# Refining a minibinder against Cas5

The target was Cas5, a bacterial type I-B CRISPR-associated protein. Its binding site comprised a short helical stretch, an adjacent β-strand and the loops around them.

Target sequence, possibly a single domain: MKLLSFQFSGRYGHFLRAEGGASAPSYPVPPRTAIMGLMGALLGLEKDQPQQVLDPAYIALSGRLPQTHWHKTKLRKDPPAPLPLTVKKSQKGSTRSKHEKATLIAQEWLLNPYYTIWVSIPEPYLTELEQRLKERRWHFQPCLGLSEMMADLTYLGSDDASLLPEGVYESDSIFPKKDADLDMNKILKREIAIHSLRMPHAVTSGRVFSHTSYFVERDARPIPVKTGKAFKAGNATLLFL

Starting 67-residue minibinder: MLVRVTIFFRGKRYVYNVRRSDVLPADLAEFLEEALREHGLTVRDIDSLEVERFEANEENERRFRRR

Here is the predicted structure of the unmutated complex.
Amino acid sequence: MKLLSFQFSGRYGHFLRAEGGASAPSYPVPPRTAIMGLMGALLGLEKDQPQQVLDPAYIALSGRLPQTHWHKTKLRKDPPAPLPLTVKKSQKGSTRSKHEKATLIAQEWLLNPYYTIWVSIPEPYLTELEQRLKERRWHFQPCLGLSEMMADLTYLGSDDASLLPEGVYESDSIFPKKDADLDMNKILKREIAIHSLRMPHAVTSGRVFSHTSYFVERDARPIPVKTGKAFKAGNATLLFL
Amino acid sequence: MLVRVTIFFRGKRYVYNVRRSDVLPADLAEFLEEALREHGLTVRDIDSLEVERFEANEENERRFRRR
């Protein structure tokens, strides 16, 4: 299986968690659905097409959990400004709508997010994506969540990925909890910081989201695992999202 | 060397203070898995696991003994 690899980074990022309330938290890494959307933007696919035409997709993701900052953003409808003092005949019933009070919403911004992504998608999209990555040619500007959060993409190359036999490995990528058993002895010995992360995996044509729970390492250190689902690609040992 | 293992699970914090010379990582891993199993849980159910090291000195030894 041919995998393309590239770095996906920028100064800020925000991958909105679909939560209600007075704050807008972020996933610390792009969910699989966001990576599908990124590829769609690079290829110039229409709105809902990436989730439909780019599957079956094999996507691996590596990256440290970035530092975050809670940025206060105003969310309000500004009423029309009060009319200036004008001719006397118009003052009687003419008050401009008063300003609605701004609602401050805290957004969680990722600081200097930096990810490595490996992908395999159906032809002709894989060949076109490789060409665009090499030429740095995008249909739409890549972003780290919000459109004002411009991303840098750096093509790293392609590798043939082969399935490894069931065994003990070091995963270079974030992986579904169901796909591997943690080697807790090595994890405790190496002092690896393991986090759980539940994120969107896919969305159907009916707009039904599915989620998967993942293990992720705080500093992107390789995670000791036992699995039969790991792939070797160049120097990387990968599990897919 | 003094080692602290912090586990978050279901929004609660559990702390284990371990002397490295006294407890092997394999013993600690077996203990944690067994303790979780008694609650019908596995390591897959944790929110996070972090390991932290401290120098073995008088202040840290007293802190660990006091709980």

The binder's first helix lay against target Met184, Leu188 and Lys189, while its third strand paired with the target's strand through backbone hydrogen bonds to Ile194 and Ser196. All structures and outcomes were computed, and none was measured in an experiment. Each candidate was made from, and compared with, the best design so far, called the working design.

## The paired strand and its surroundings

The first candidate, p.Leu49Val, shortened a strand residue that touched target Met184 and shared a backbone hydrogen bond with Ile194. In this mutant, predicted target binding was diminished, and Leu49 stayed. No reliable bound arrangement emerged, though valine may have been too short to reach the target's helix.

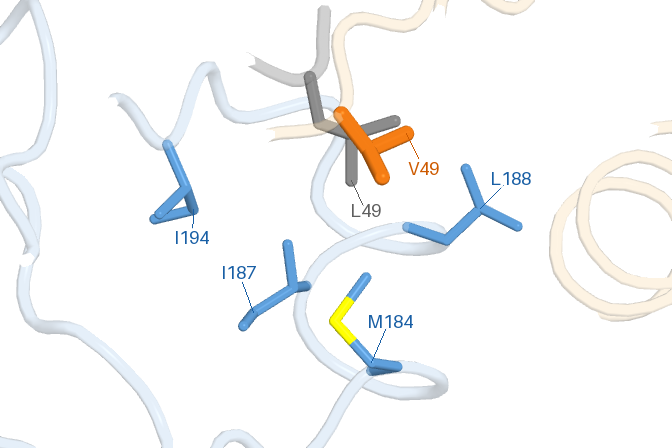
The binder's p.Leu49Val mutation, with the old side chain gray, the new one orange, and target Met184, Ile187, Leu188 and Ile194 blue. The close-ups each come from a single predicted structure, whose polar contacts are dashed; a bond that most other predictions lack is treated as absent in the text.

In the loop before that strand, p.Ile46Leu changed a residue whose backbone bonded to target Ser196. For this mutation, predicted binding was steady, and it was not adopted. Leucine kept the hydrogen bond, and its similar size and hydrophobicity probably made the two interchangeable.

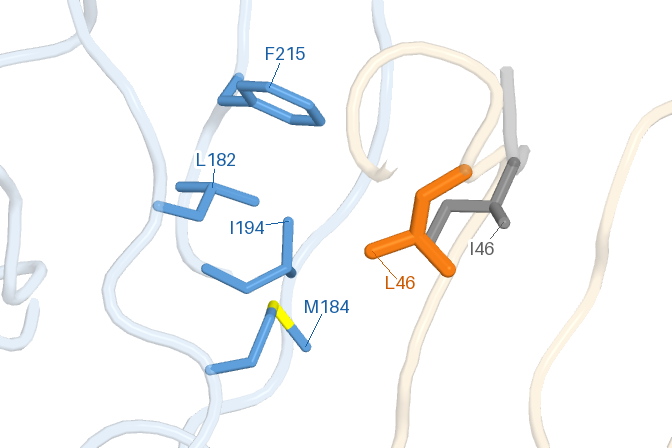
The p.Ile46Leu mutation with target Leu182, Met184, Ile194 and Phe215.

The next candidate combined p.Leu28Arg, at a helix residue resting on target Leu188, with p.Leu49Phe, at the strand residue contacting Met184 and Ile194. When introduced together, they impaired modelled binding and were dropped. The binder could not be placed with confidence. A charge beside a hydrophobic patch or an oversized ring could each have been responsible.

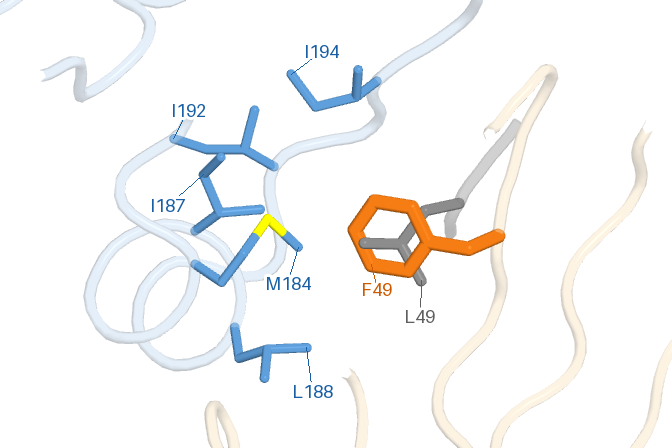
The p.Leu49Phe mutation with target Met184, Ile187, Leu188, Ile192 and Ile194.

The p.Asp47Glu mutation lengthened an acidic strand residue that paired, backbone to backbone, with target Ser196. What this variant did to predicted binding was improve it, and it became the working design. Glu47 kept the same bond. Elsewhere, binder Ala29 gained contact with target Asn185, and binder Arg44 lost a hydrogen bond to the backbone of target Ala180. These contacts did not clearly explain the gain.

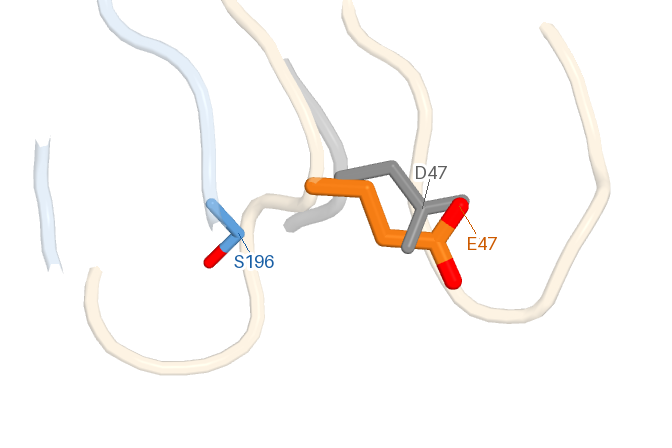
The p.Asp47Glu mutation with target Ser196.

On the binder's helix, p.Ala26Ser added a hydroxyl to a residue whose backbone bonded to target Asn185. The mutant's computed binding was preserved, and Ala26 stayed. Serine only grazed Asn185. Binder Val43 and Arg44 gained packing on target Leu182 and Lys177, respectively, while binder Leu28 left target Leu188, so small shifts may have cancelled out.

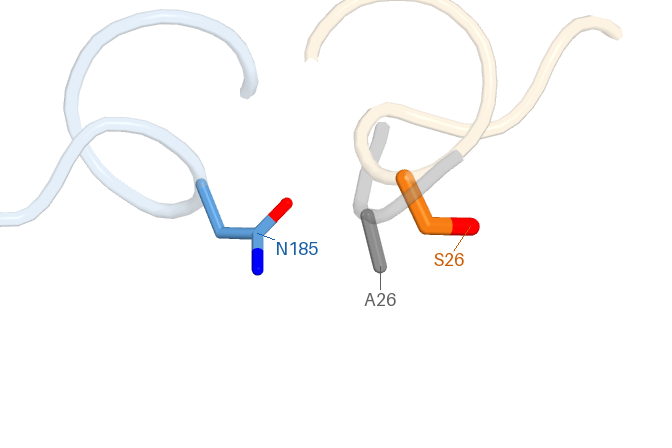
The p.Ala26Ser mutation with target Asn185.

Back on the strand, p.Leu49Ile and p.Val51Ile came together. In the working design, Leu49 touched target Leu188 and bonded to Ile194, while Val51 lay against target Glu191. For this pair, predicted binding was far lower, and neither was kept. No dependable model of the complex resulted. Isoleucine branches closer to the backbone than leucine and is larger than valine, so either change could have spoiled the fit.

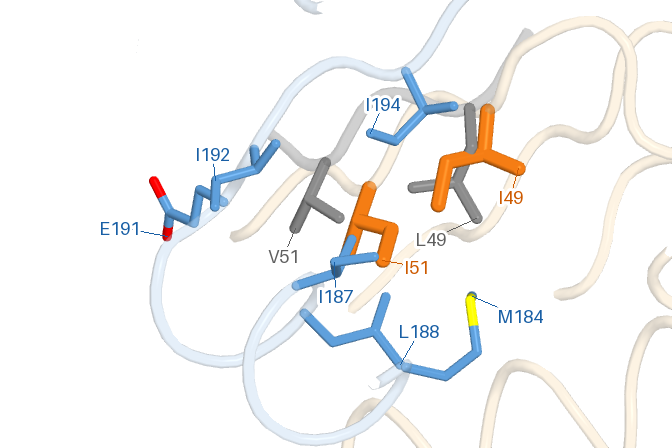
The p.Leu49Ile and p.Val51Ile variant laid onto the earlier design's pose, with target Met184, Ile187, Leu188, Glu191, Ile192 and Ile194.

The p.Ser48Phe mutation replaced a small polar strand residue that touched target His195. When introduced into the binder, it greatly improved predicted binding and was carried forward. Phe48 still met His195, plausibly offering the histidine ring a broader surface to pack against. Binder Leu49 gained packing on target Met184 and Ile194, as did binder Arg44 on target Lys177. The gains apparently outweighed the loss of hydrogen bonds from binder Ile46 to target Ser196 and from binder Glu50 to His195, and of Val51's contact with target Glu191.

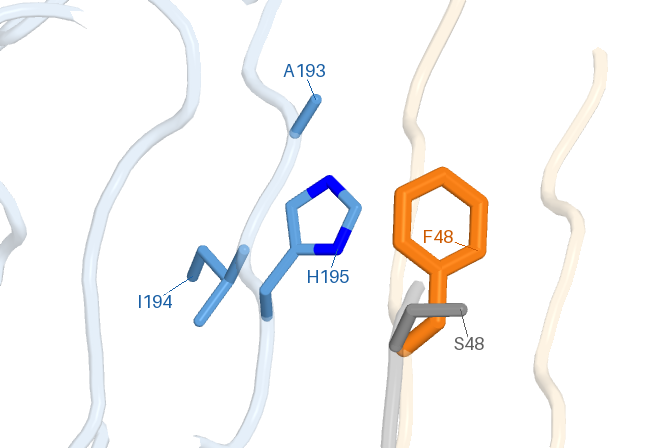
The p.Ser48Phe mutation with target Ala193, Ile194 and His195.

## The helix face and the loop

Next, p.Ala29Phe enlarged a helix residue that sat against target Met184. The effect on modelled binding was to reduce it sharply, so Ala29 remained. The ring reached both Met184 and Leu188, but binder Val5 lost Leu188, and binder Arg44 stopped packing on target Lys177 and Lys178. Despite new contacts from the strand to target Glu191, the extra bulk probably wedged the binder out of position.

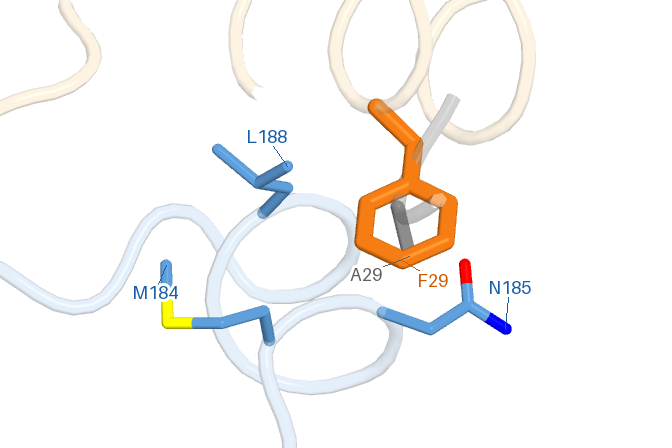
The p.Ala29Phe mutation with target Met184, Asn185 and Leu188.

One helical turn along, p.Leu32Met altered a residue in contact with target Leu188. For this candidate, expected binding held steady, and Leu32 was retained. Methionine touched the same residue, suggesting that a flexible hydrophobic chain could fill the same space without adding anything.

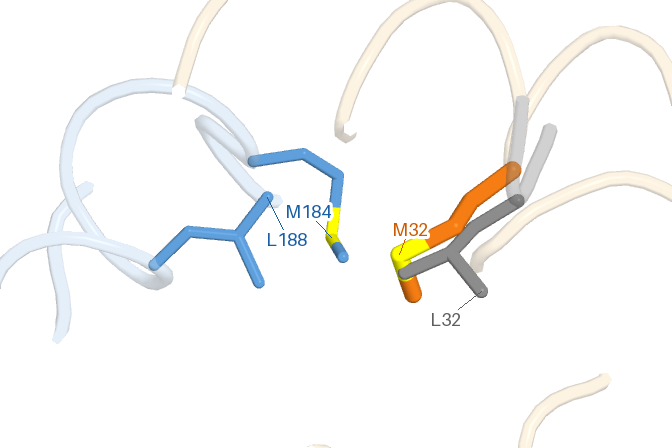
The p.Leu32Met mutation with target Met184 and Leu188.

The p.Arg44Ala mutation trimmed a loop residue that formed a salt bridge with target Asp181, lay along Lys177 and Lys178, and bonded to Lys177 through both side chain and backbone. Introducing it had essentially no effect on predicted binding, and Arg44 stayed. Alanine kept only the bond from its own backbone. The lost contacts were perhaps worth little because water competes well for exposed charges.

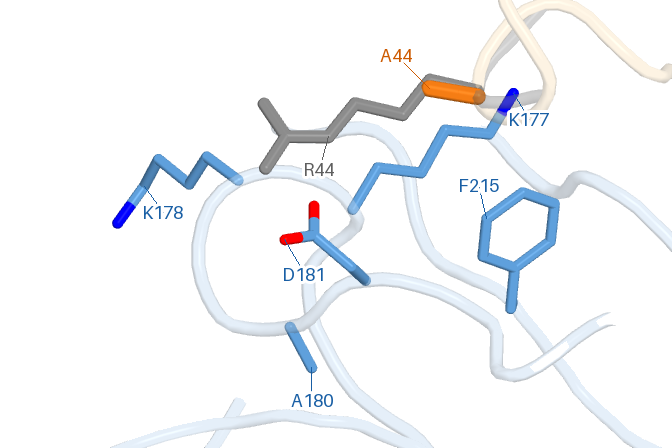
The p.Arg44Ala mutation with target Lys177, Lys178, Ala180, Asp181 and Phe215.

## The strand's far end and the hydrophobic patch

At the far end of the paired strand, p.Arg53His changed a residue lying against target Arg190 and Glu191. In the mutant, predicted binding was enhanced, making it the working design. His53 kept both contacts and added a hydrogen bond from its backbone to Glu191. A shorter, mostly neutral side chain may have settled more easily beside the positive Arg190.

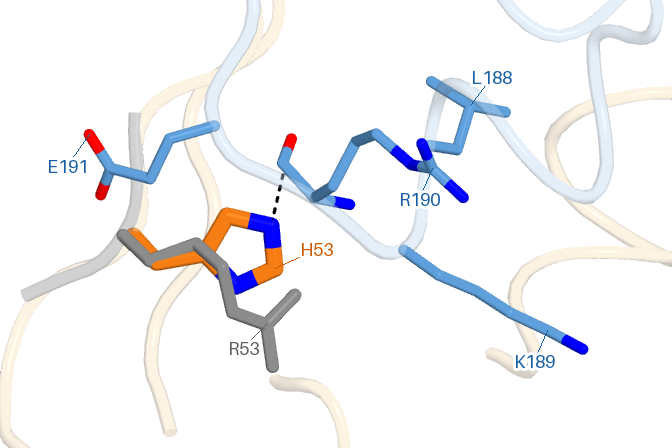
The p.Arg53His mutation with target Leu188, Lys189, Arg190 and Glu191.

The p.Leu32Tyr mutation put an aromatic ring where leucine touched target Leu188. Here computed binding was lower, and the candidate was set aside. Tyr32 met target Met184 instead, and binder Glu33 lost its contact there, although the backbone of binder Ile46 gained a bond to target Lys177. The rigid, partly polar ring likely fitted less well than leucine or methionine.

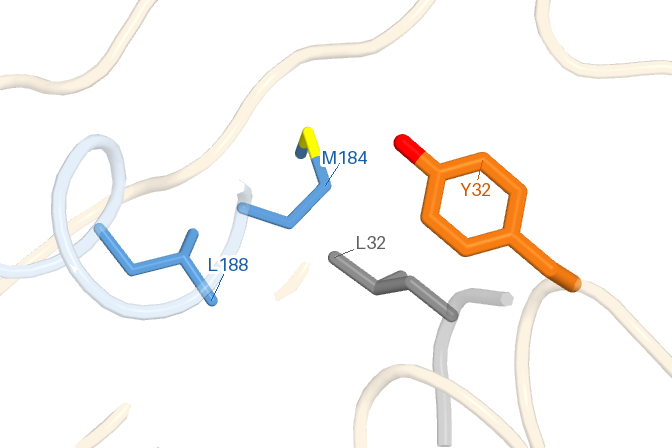
The p.Leu32Tyr mutation with target Met184 and Leu188.

Then p.Leu49Phe appeared alone, at a leucine now packed against target Met184 and Ile194 and bonded to the latter's backbone. Placed in this binder, it impaired predicted binding and was discarded. Phe49 kept the bond and touched target Met184 and Ile187, but binder Val5 and Glu33 lost target Leu188 and Met184, respectively. With valine also unfavorable, the position seemed to need leucine's shape as well as its hydrophobicity.

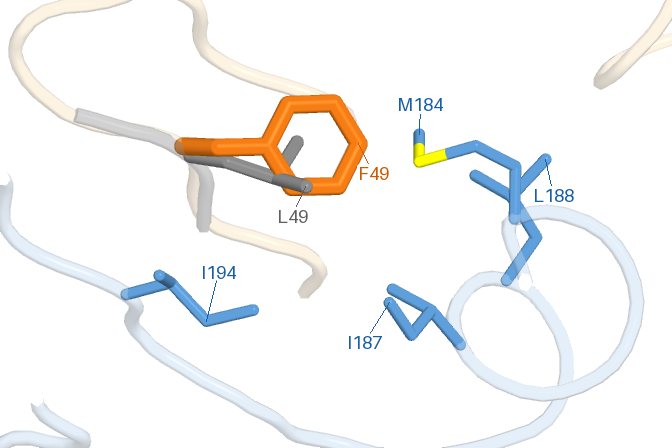
The p.Leu49Phe mutation with target Met184, Ile187, Leu188 and Ile194.

On the binder's first strand, p.Val3Leu extended a residue that only brushed target Leu188. What it did to modelled binding was essentially nothing, and Val3 stayed. Leucine made equally faint contact, though binder His53 gained a hydrogen bond to the Leu188 backbone. The position was probably too peripheral for so small a change to matter.

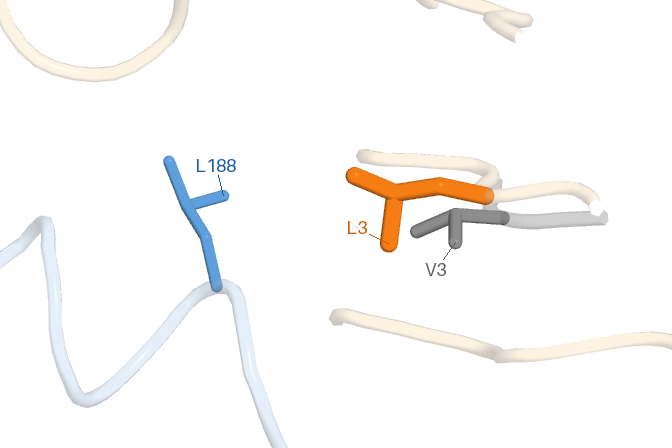
The p.Val3Leu mutation with target Leu188.

Another candidate joined p.Phe8Glu with p.His53Met. Phe8 had no consistent target contact, whereas His53 touched target Arg190 and Glu191 and bonded to the latter. The double mutant's predicted binding was greatly enhanced, and both mutations were kept. Met53 preserved those contacts and also reached target Lys189, while Glu8 made no lasting contact.

Binder Pro25 and Leu32 gained packing on target Leu188 and Met184, respectively, and binder Ile46 bonded to target Lys177, while binder Arg44 and Phe48 lost some packing. Methionine may have suited the hydrocarbon stems of the target's charged residues, but neither mutation was tested alone, so the credit could not be assigned.

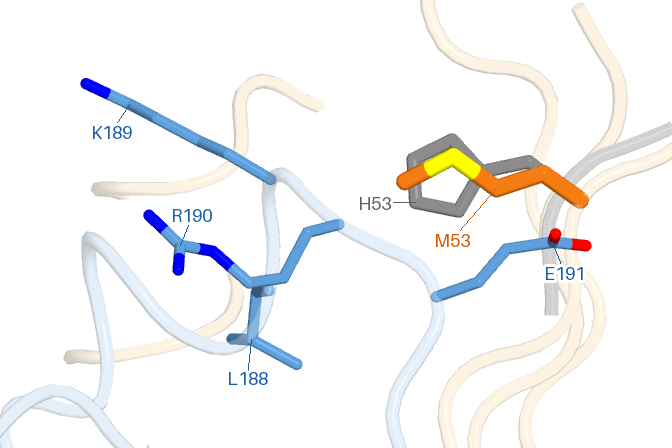
The p.His53Met mutation with target Leu188, Lys189, Arg190 and Glu191.

The p.Ala29Tyr mutation replaced the alanine now touching target Met184 and Asn185. For this candidate, predicted binding was lower, and alanine stayed. Tyrosine kept both contacts, but binder Pro25 and Leu32 lost target Leu188 and Met184, respectively, and binder Ala26 lost its bond to Asn185. Like phenylalanine, it probably propped the helices apart.

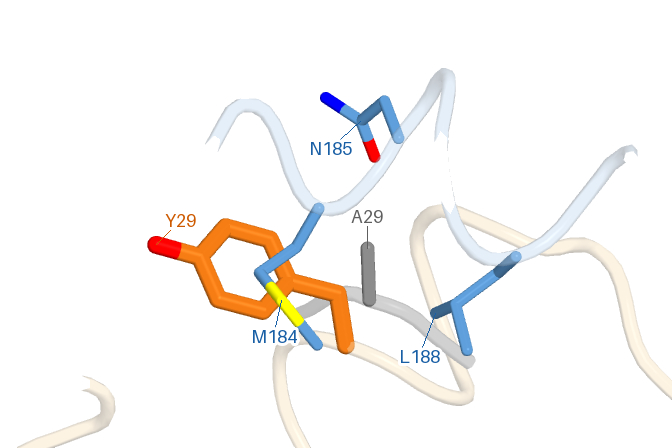
The p.Ala29Tyr mutation with target Met184, Asn185 and Leu188.

## The whole interface

The best design carried p.Phe8Glu, p.Asp47Glu, p.Ser48Phe and p.Arg53Met. Its predicted binding was far better than the starting design's, and its interface was modelled with confidence.

Final sequence: MLVRVTIEFRGKRYVYNVRRSDVLPADLAEFLEEALREHGLTVRDIEFLEVEMFEANEENERRFRRR

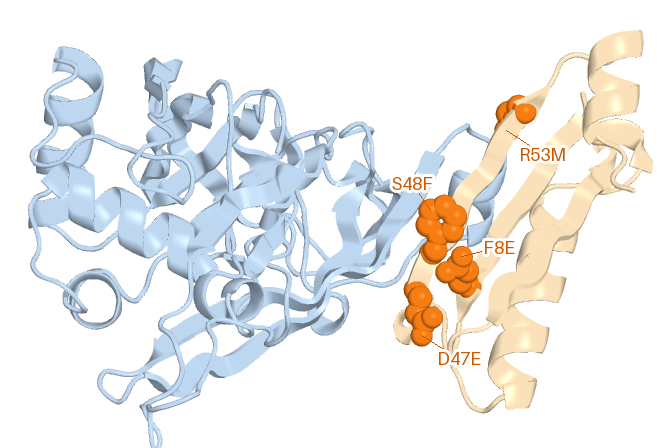
The whole final complex, with the target pale blue, the binder pale orange and the side chains that differ from the start as orange spheres.

The predictions favored a binder that paired its strand with target Ile192, Ile194 and Ser196 while covering Met184, Ile187 and Leu188 with hydrophobic side chains. Along that binder strand, they preferred glutamate to aspartate at 47, phenylalanine at 48 against target His195, and leucine at 49. At 53, histidine outperformed arginine, and methionine did better still when accompanied by Glu8.

On the binder's helix, they favored a small residue at 29 and leucine or methionine at 32. The loop was more tolerant, accepting leucine at 46 and the loss of the salt bridge at 44. The changes to avoid, according to the predictions, were aromatic rings at 29, 32 or 49, valine at 49, and the pairs p.Leu49Ile with p.Val51Ile and p.Leu28Arg with p.Leu49Phe.